Client: The target is a TrkA-N domain-containing protein from Lentzea, with this sequence: MTDHILVIGYGDTGRCAVNAVLAAQPDARLTVLDIDLFAVVEAMANGASAILGDGRDRCALDEAAIDAADRVIVAVPDDLAAFLITRAVRPYNPDAVIVVVIREAENHALFLSSDATSVHIRHPDELT

The starting design is a 64-residue minibinder: HLSPEEKEADERRGIRFVKYLIKRHKRVIKRYSPKALDELIDKMAEVFFLKKRLVKRIAKELLQ

Modelled complex:
């Protein structure tokens, strides 16, 4: 059985998440979604399926096969965008493990009513 | 360390990725400023281990 993992946002945090998945689950089906074509190029070079699109957009989420994802990692650099993406994703997949990585600890409160499975704070020094 | 045959295979694979990316995203790329396009060409050359001149030639050919 092969897990399907969707990473939304392929900046430093998303790249780290993809590398961790590849190391721990080399057979996982890995899809990256990013609004920046440069990020899509980098993700594709790293071995992921990569889709150009906005994680809040239904068409982009459909293209990423959101309904079949076992895990969704929300790794965008803007914490408000991360919140909006989380809200957009959960209706399409009630069972997925949704992990959100945020930058600012004070934004954790935004996610108290969200449907994310877990929320993590990522320090900038770990990303370099 | 790559043999000449492995180096040629790597290059052909990188060219296929570059062509795929440009063809699939042609309309988005056509809206790029000249500076942004040059930066994308740099990025593709870097990550697919190709000479920038080769990627620039491919882009010029496919974005007409």
């Amino acid at each position: 059985m092969t897990d399907h993992i969707l990473v939304i946002g392929y900046g430093d945090t998303g790249r780290c998440a993809v590398n961790a998945v590849l190391a721990a689950q080399p057979d996982a089906r890995l899809t990256v979604l990013d609004i920046d074509l440069f990020a899509v190029v980098e993700a594709m070079a790293n071995g992921a399926s990569a889709i150009l699109g906005d994680g809040r957009d239904r068409c982009a989420l459909d293209e990423a096969a959101i309904d079949a994802a076992d895990r969704v990692i929300v790794a965008v650099p803007d914490d408000l965008a991360a919140f909006l993406i989380t809200r957009a994703v959960r209706p399409y997949n009630p069972d997925a493990v949704i992990v959100v990585v945020i930058r600012e600890a004070e934004n954790h409160a935004l996610f108290l009513s969200s449907d994310a499975t877990s929320v993590h704070i990522r320090h900038p020094d770990e990303l370099t | 360390h790559l043999s000449p045959e492995e180096k040629e295979a790597d290059e052909r694979r990188g060219i296929r990725f570059v062509k795929y990316l440009i063809k699939r995203h042609k309309r988005v790329i056509k809206r790029y400023s000249p500076k942004a396009l040059d930066e994308l060409i740099d990025k593709m050359a870097e990550v697919f281990f190709l000479k920038k001149r080769l990627v620039k030639r491919i882009a010029k050919e496919l974005l007409q």

How does it sit on the target?

Consultant: Two binder helices cover a largely hydrophobic patch. From the first, F17, Y20 and L21 gather around target M44, with L21 also reaching V41. Binder H25, V28 and I29 cover the target's helical L37 and strand residue L52, while R24 forms a salt bridge with target E63. In the binder's loop, Y32 rests against target F38.

From the second helix, E39, L40 and K43 also meet F38, with L40 reaching target L37 and K43 pairing with target E42. The binder's own M44 lies against target V41, and its V47 and F48 against target A45. Every structure and binding outcome here is a computer prediction, with nothing measured.

Client: What does the first step, E39Y in the binder's second helix, do?

Consultant: It is predicted to diminish binding greatly. The glutamate lies against target F38, but with tyrosine the binder has no reliable placement. An aromatic partner for F38 sounds plausible, so perhaps the ring is too bulky or the lost charge matters. The starting design remains the parent, the best design so far, on which the next step builds.

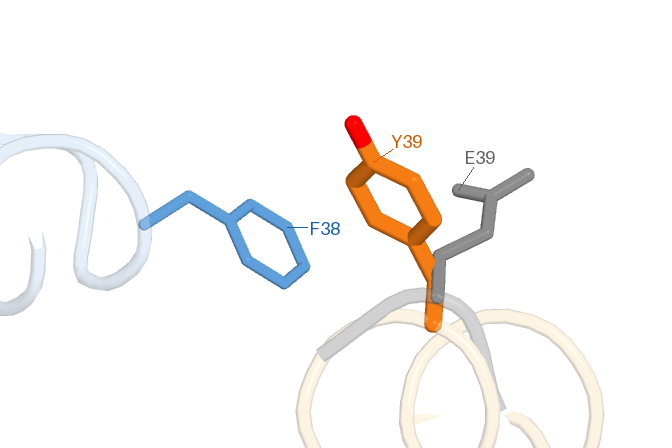
Binder E39Y beside target F38, with the old side chain gray, the new one orange and the target blue. Dashes in these pictures mark polar contacts in a single prediction; the description keeps to bonds found in a majority of the models.

Client: And Y32F, in the loop?

Consultant: It is predicted to be tolerated, with binding about unchanged. Tyrosine rests on target F38, whereas phenylalanine only grazes L37 and F38. The hydroxyl seems dispensable, but removing it brings no gain, so the parent keeps Y32.

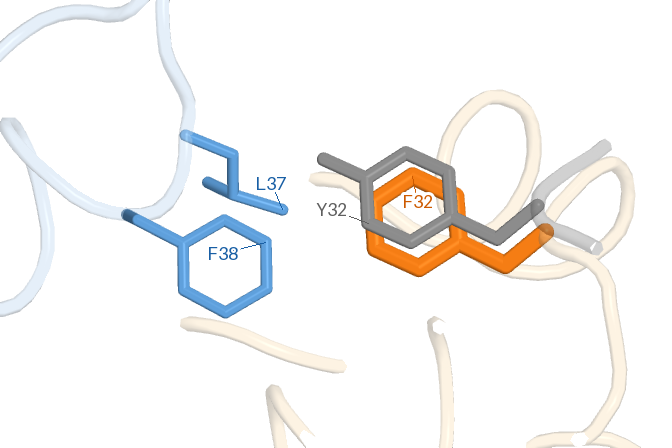
Binder Y32F with target L37 and F38.

Client: What about D10R, in the first helix?

Consultant: This substitution is predicted to boost binding, and it joins the parent. Neither aspartate nor arginine makes a lasting contact with the target, so contacts don't explain the gain. Swapping a negative charge for a positive one might suit this acidic target at a distance.

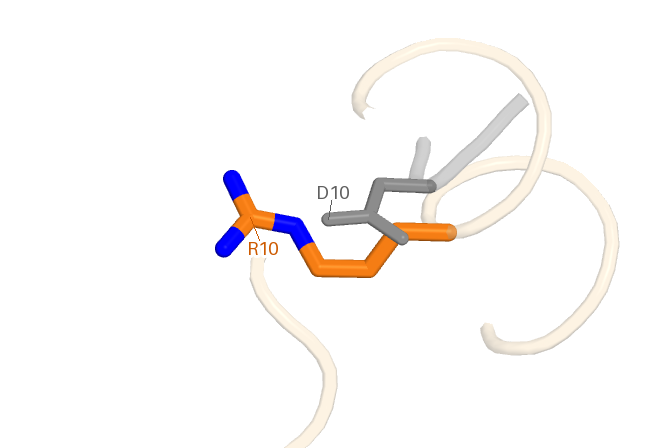
Binder D10R, with no target residue near enough to draw.

Client: How do R24K and F48M fare together?

Consultant: The pair is expected to hurt badly and is dropped. Lysine keeps the salt bridge to target E63, but methionine loses the hold that F48 has on target V41 and A45 in the parent. Binder L21 also trades target M44 for L37. Losing the ring's packing is a likely cause, though this step doesn't separate the substitutions.

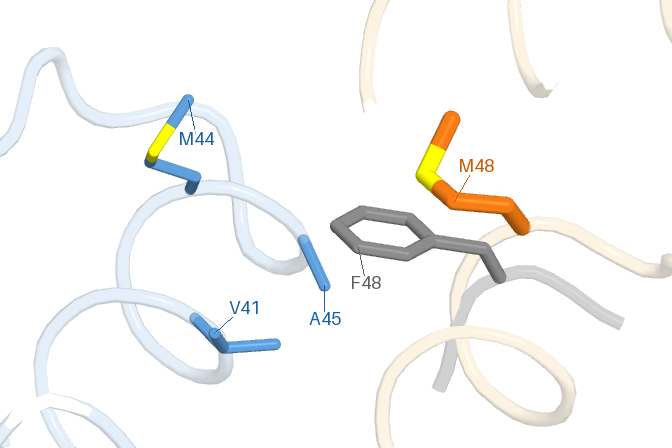
Binder F48M with target V41, M44 and A45.

Client: Suppose V28Y is combined with E39V?

Consultant: That is predicted to impair binding severely, so the parent stands. Binder V28 normally meets target L52, and E39 meets target F38, but the variant's position is too uncertain to describe. Tyrosine may crowd the strand, and valine is a poorer helix former than glutamate; either could contribute.

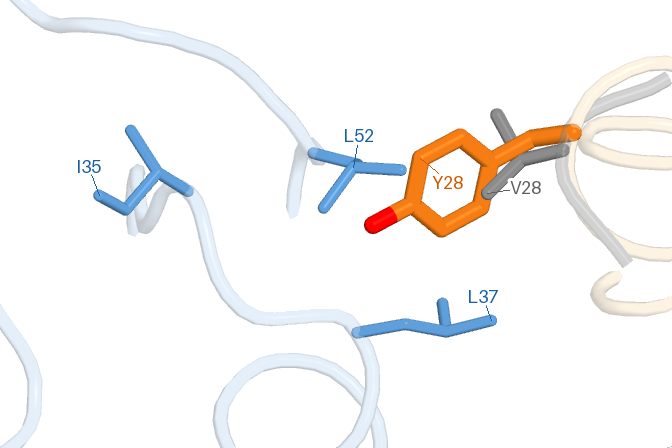
Binder V28Y with target I35, L37 and L52.

Client: What happens with L21M?

Consultant: It is predicted to diminish binding, and leucine stays. From the first helix, leucine sits against target V41 and M44; methionine keeps both and reaches V40 too. Touching more need not mean fitting better, and the more flexible chain may cost more to hold in place.

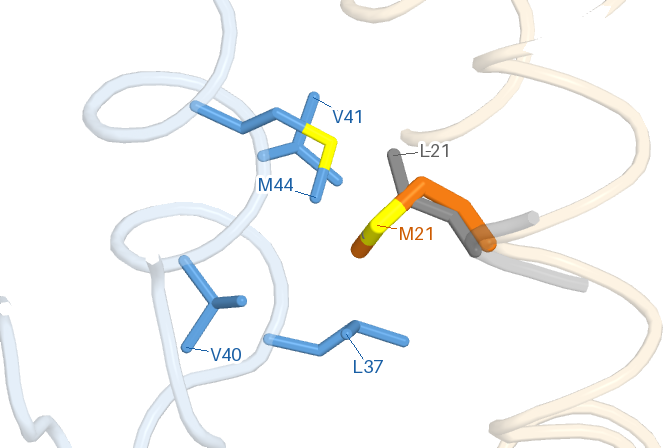
Binder L21M with target L37, V40, V41 and M44.

Client: And M44L with V47L, in the binder's second helix?

Consultant: Together they are predicted to be very damaging, and neither is kept. In the parent, binder M44 lies on target V41 and V47 on target A45. With the leucines, no dependable complex emerges. Both positions stay hydrophobic, which suggests that shape matters at one or both.

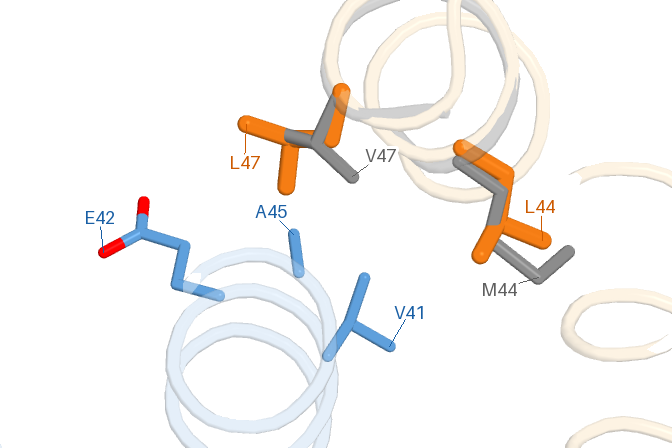
Binder M44L and V47L with target V41, E42 and A45.

Client: What comes of L21Y plus F48Y?

Consultant: They are expected to hurt a great deal, leaving the parent unchanged. Binder L21 covers target V41 and M44, and F48 covers V41 and A45, but the variant cannot be placed with confidence. This nonpolar surface may have no room for a ring at 21, or no partner for a buried hydroxyl.

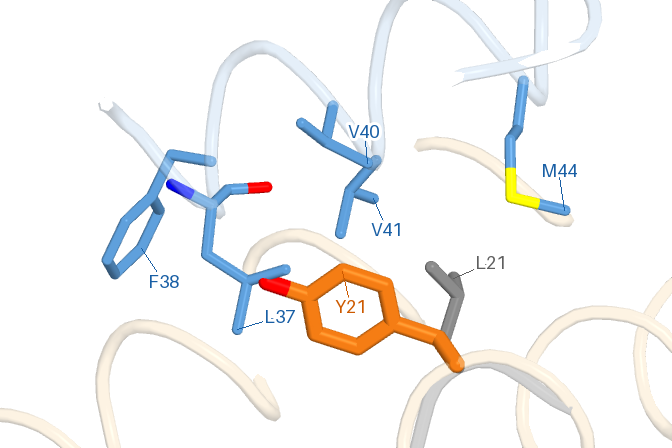
Binder L21Y, laid onto the earlier design's pose, with target L37, F38, V40, V41 and M44.

Client: How about A36K, in the second helix?

Consultant: It is predicted to improve binding. Alanine only brushes target F38, while lysine packs against it, probably laying the hydrocarbon part of its long chain along the ring. The parent now carries D10R and A36K.

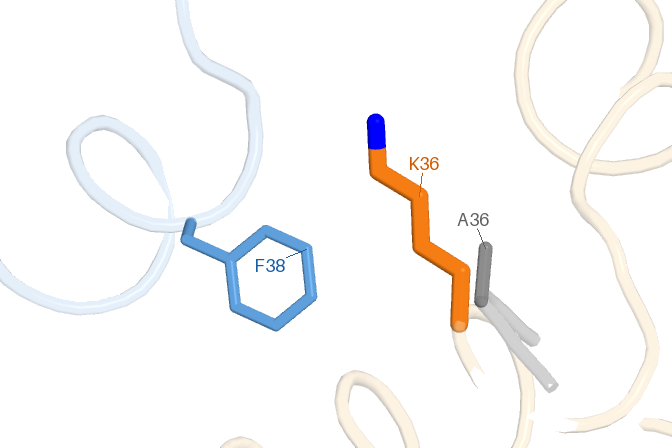
Binder A36K beside target F38.

Client: What does I29F do in the first helix?

Consultant: It is predicted to impair binding sharply, so isoleucine stays. Both side chains contact target L37, and the contacts alone don't account for the difference. A rigid, flat ring may fit poorly in a space that suits a compact, branched chain.

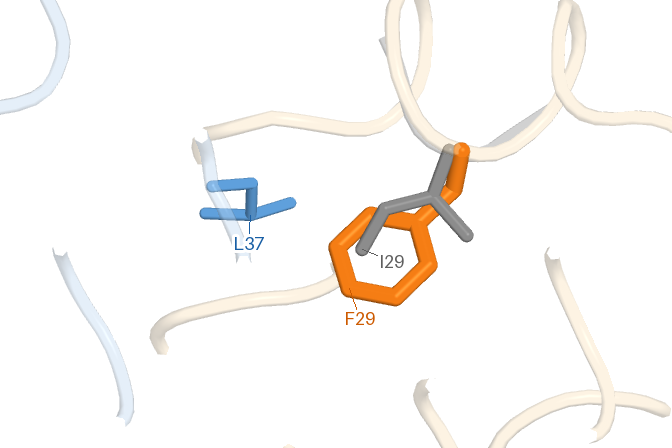
Binder I29F beside target L37.

Client: And M44S on the binder?

Consultant: This one is predicted to be highly damaging and is set aside. Methionine lies against target V41, which serine scarcely reaches, and binder L21 loses its contact with target M44 as well. A short polar residue probably leaves a gap that loosens the neighboring packing.

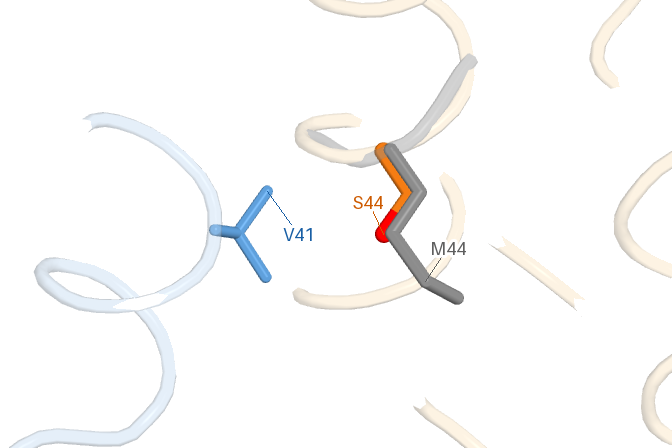
Binder M44S beside target V41.

Client: What if L21G comes with E39P?

Consultant: The combination is predicted to diminish binding steeply, and the parent stays. Binder L21 ordinarily meets target V41 and M44, and E39 meets target F38; the variant has no trustworthy bound arrangement. Glycine removes a hydrophobic side chain, and both glycine and proline tend to destabilize helices, so the fold itself may suffer.

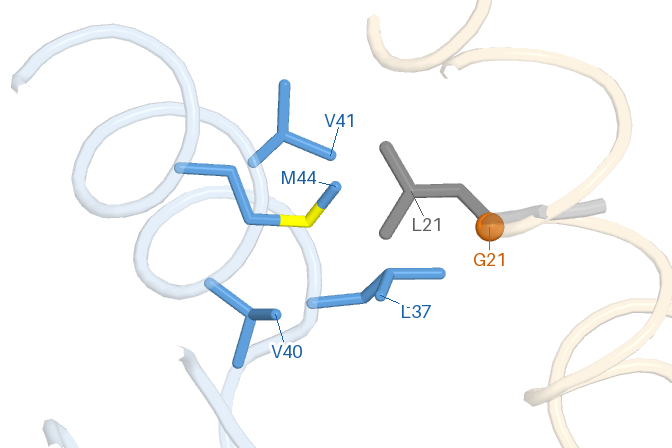
Binder L21G with target L37, V40, V41 and M44.

Client: How does K43S, in the second helix, compare with the parent?

Consultant: It is expected to hurt substantially and is not kept. Lysine lies along target F38 and E42 and forms a salt bridge with the latter. Serine still touches F38 but loses E42 altogether, which suggests that the position needs lysine's reach and positive charge.

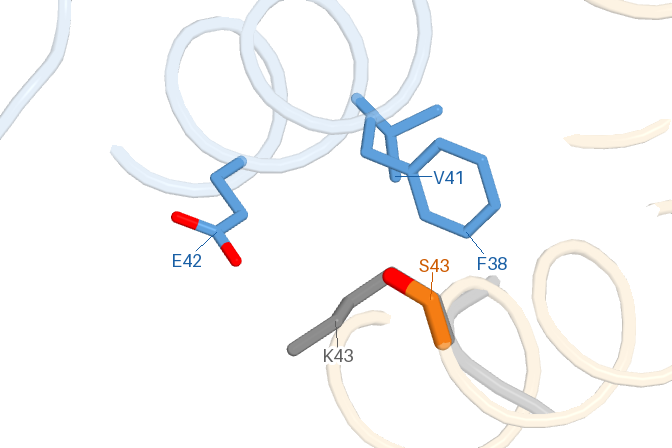
Binder K43S with target F38, V41 and E42.

Client: Back in the loop, what about Y32L?

Consultant: Leucine is predicted to impair binding heavily, so Y32 remains. In the current parent, tyrosine only skims target L37 and F38. Leucine makes no persistent contact, and binder K36 loses its packing on F38. Since phenylalanine is tolerated in an earlier parent, a ring here may support the loop and its neighbors.

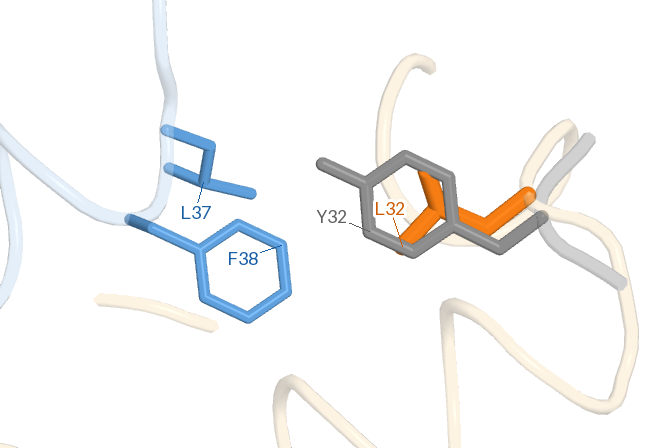
Binder Y32L with target L37 and F38.

Client: And Y32V?

Consultant: Valine is also predicted to be very damaging and is discarded. Tyrosine's light touch on target L37 and F38 gives way to a complex too uncertain to read. This fits the idea that the loop needs an aromatic ring, with hydrophobicity alone falling short.

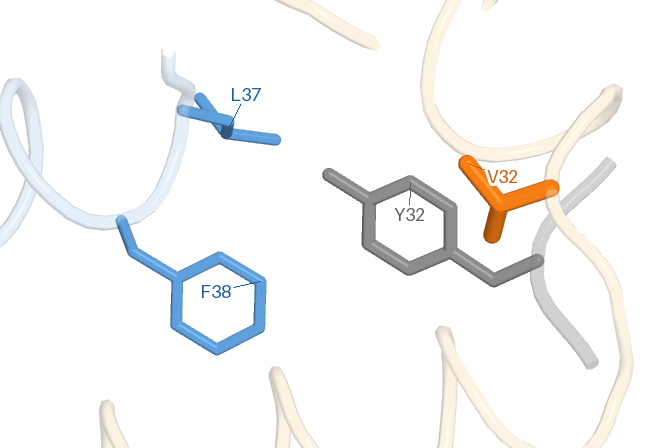
Binder Y32V with target L37 and F38.

Client: What is the outcome of K36T?

Consultant: It is expected neither to help nor to hurt appreciably, so the parent keeps lysine. Threonine also packs against target F38. The advantage over alanine therefore seems to come from reaching that ring, with little need for a positive charge.

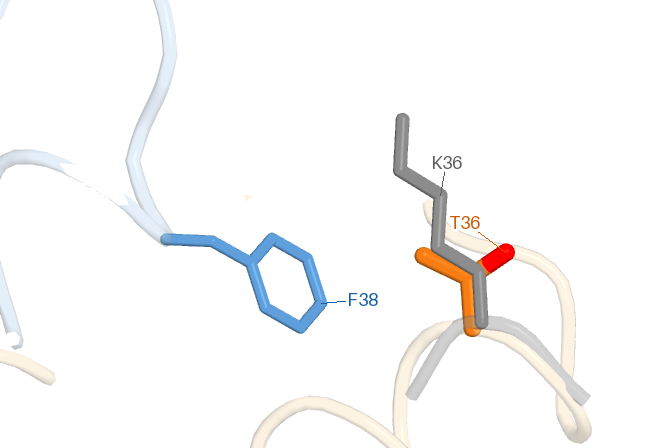
Binder K36T beside target F38.

Client: How about the binder substitutions Y32R and M44L together?

Consultant: They are predicted to diminish binding drastically, and both are dropped. In the parent, Y32 grazes target L37 and F38, and binder M44 sits on target V41; the variant has no convincing placement. Losing the loop's ring could be enough, but M44L is never tried alone, so its share is unknown.

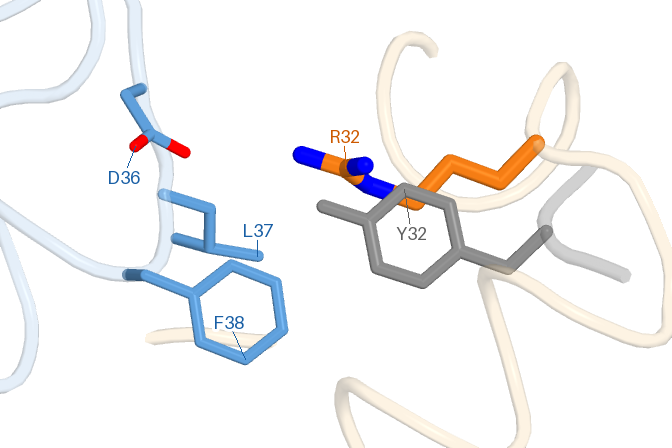
Binder Y32R with target D36, L37 and F38.

Client: And R24K with H25Y, in the first helix?

Consultant: The pair is predicted to be advantageous, and both are carried forward. Lysine preserves arginine's salt bridge to target E63. Tyrosine keeps histidine's packing on target L37 and L52 and adds a hydrogen bond to the L52 backbone. That bond to the strand is a plausible source of the gain, although neither substitution is tested alone.

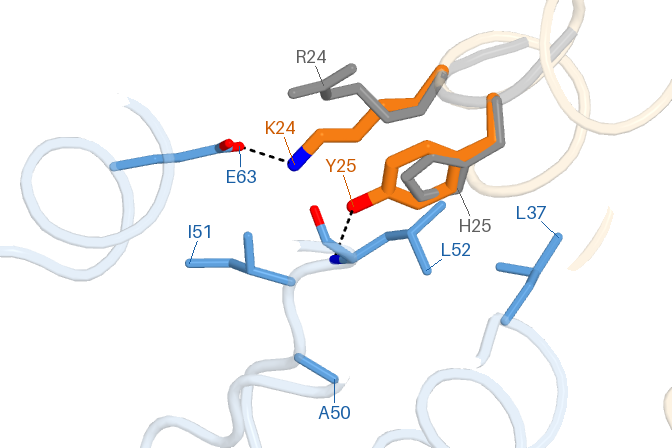
Binder R24K and H25Y with target L37, A50, I51, L52 and E63.

Client: Which design comes out best overall?

Consultant: The one carrying D10R, R24K, H25Y and A36K. It is predicted to bind far better than the start, with a confidently modelled interface. Its sequence is: HLSPEEKEARERRGIRFVKYLIKKYKRVIKRYSPKKLDELIDKMAEVFFLKKRLVKRIAKELLQ

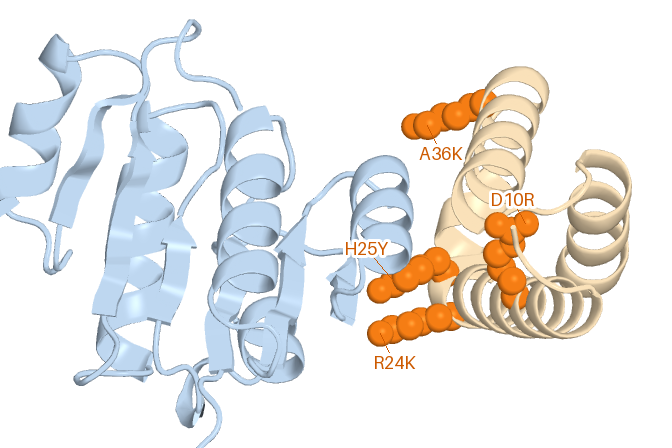
The whole final complex, with the target pale blue, the binder pale orange and the side chains that differ from the start as orange spheres.

Client: So what does this target want from a binder?

Consultant: The predictions favor closely fitted hydrophobic packing along the target's helix. Binder F17, Y20 and L21 cover target M44; binder M44, V47 and F48 cover target V41 and A45; and binder I29 and L40 cover target L37. Around target F38, they favor keeping binder E39 and L40, with lysine or threonine at 36 to reach the ring and an aromatic residue at 32 in the loop.

At the edges, they favor long positive side chains at binder 24 and 43, facing target E63 and E42. Beside target L52, the best design has V28 and a tyrosine at 25 that both packs and hydrogen-bonds. Arginine is also favored over aspartate at binder 10, away from the interface.

They argue against shrinking binder K43 or M44 to serine, removing the ring at 32, or introducing phenylalanine at 29, tyrosine at 39 or methionine at 21. Replacing F48 and putting glycine or proline in the helices also look unfavorable, though that evidence comes only from paired substitutions.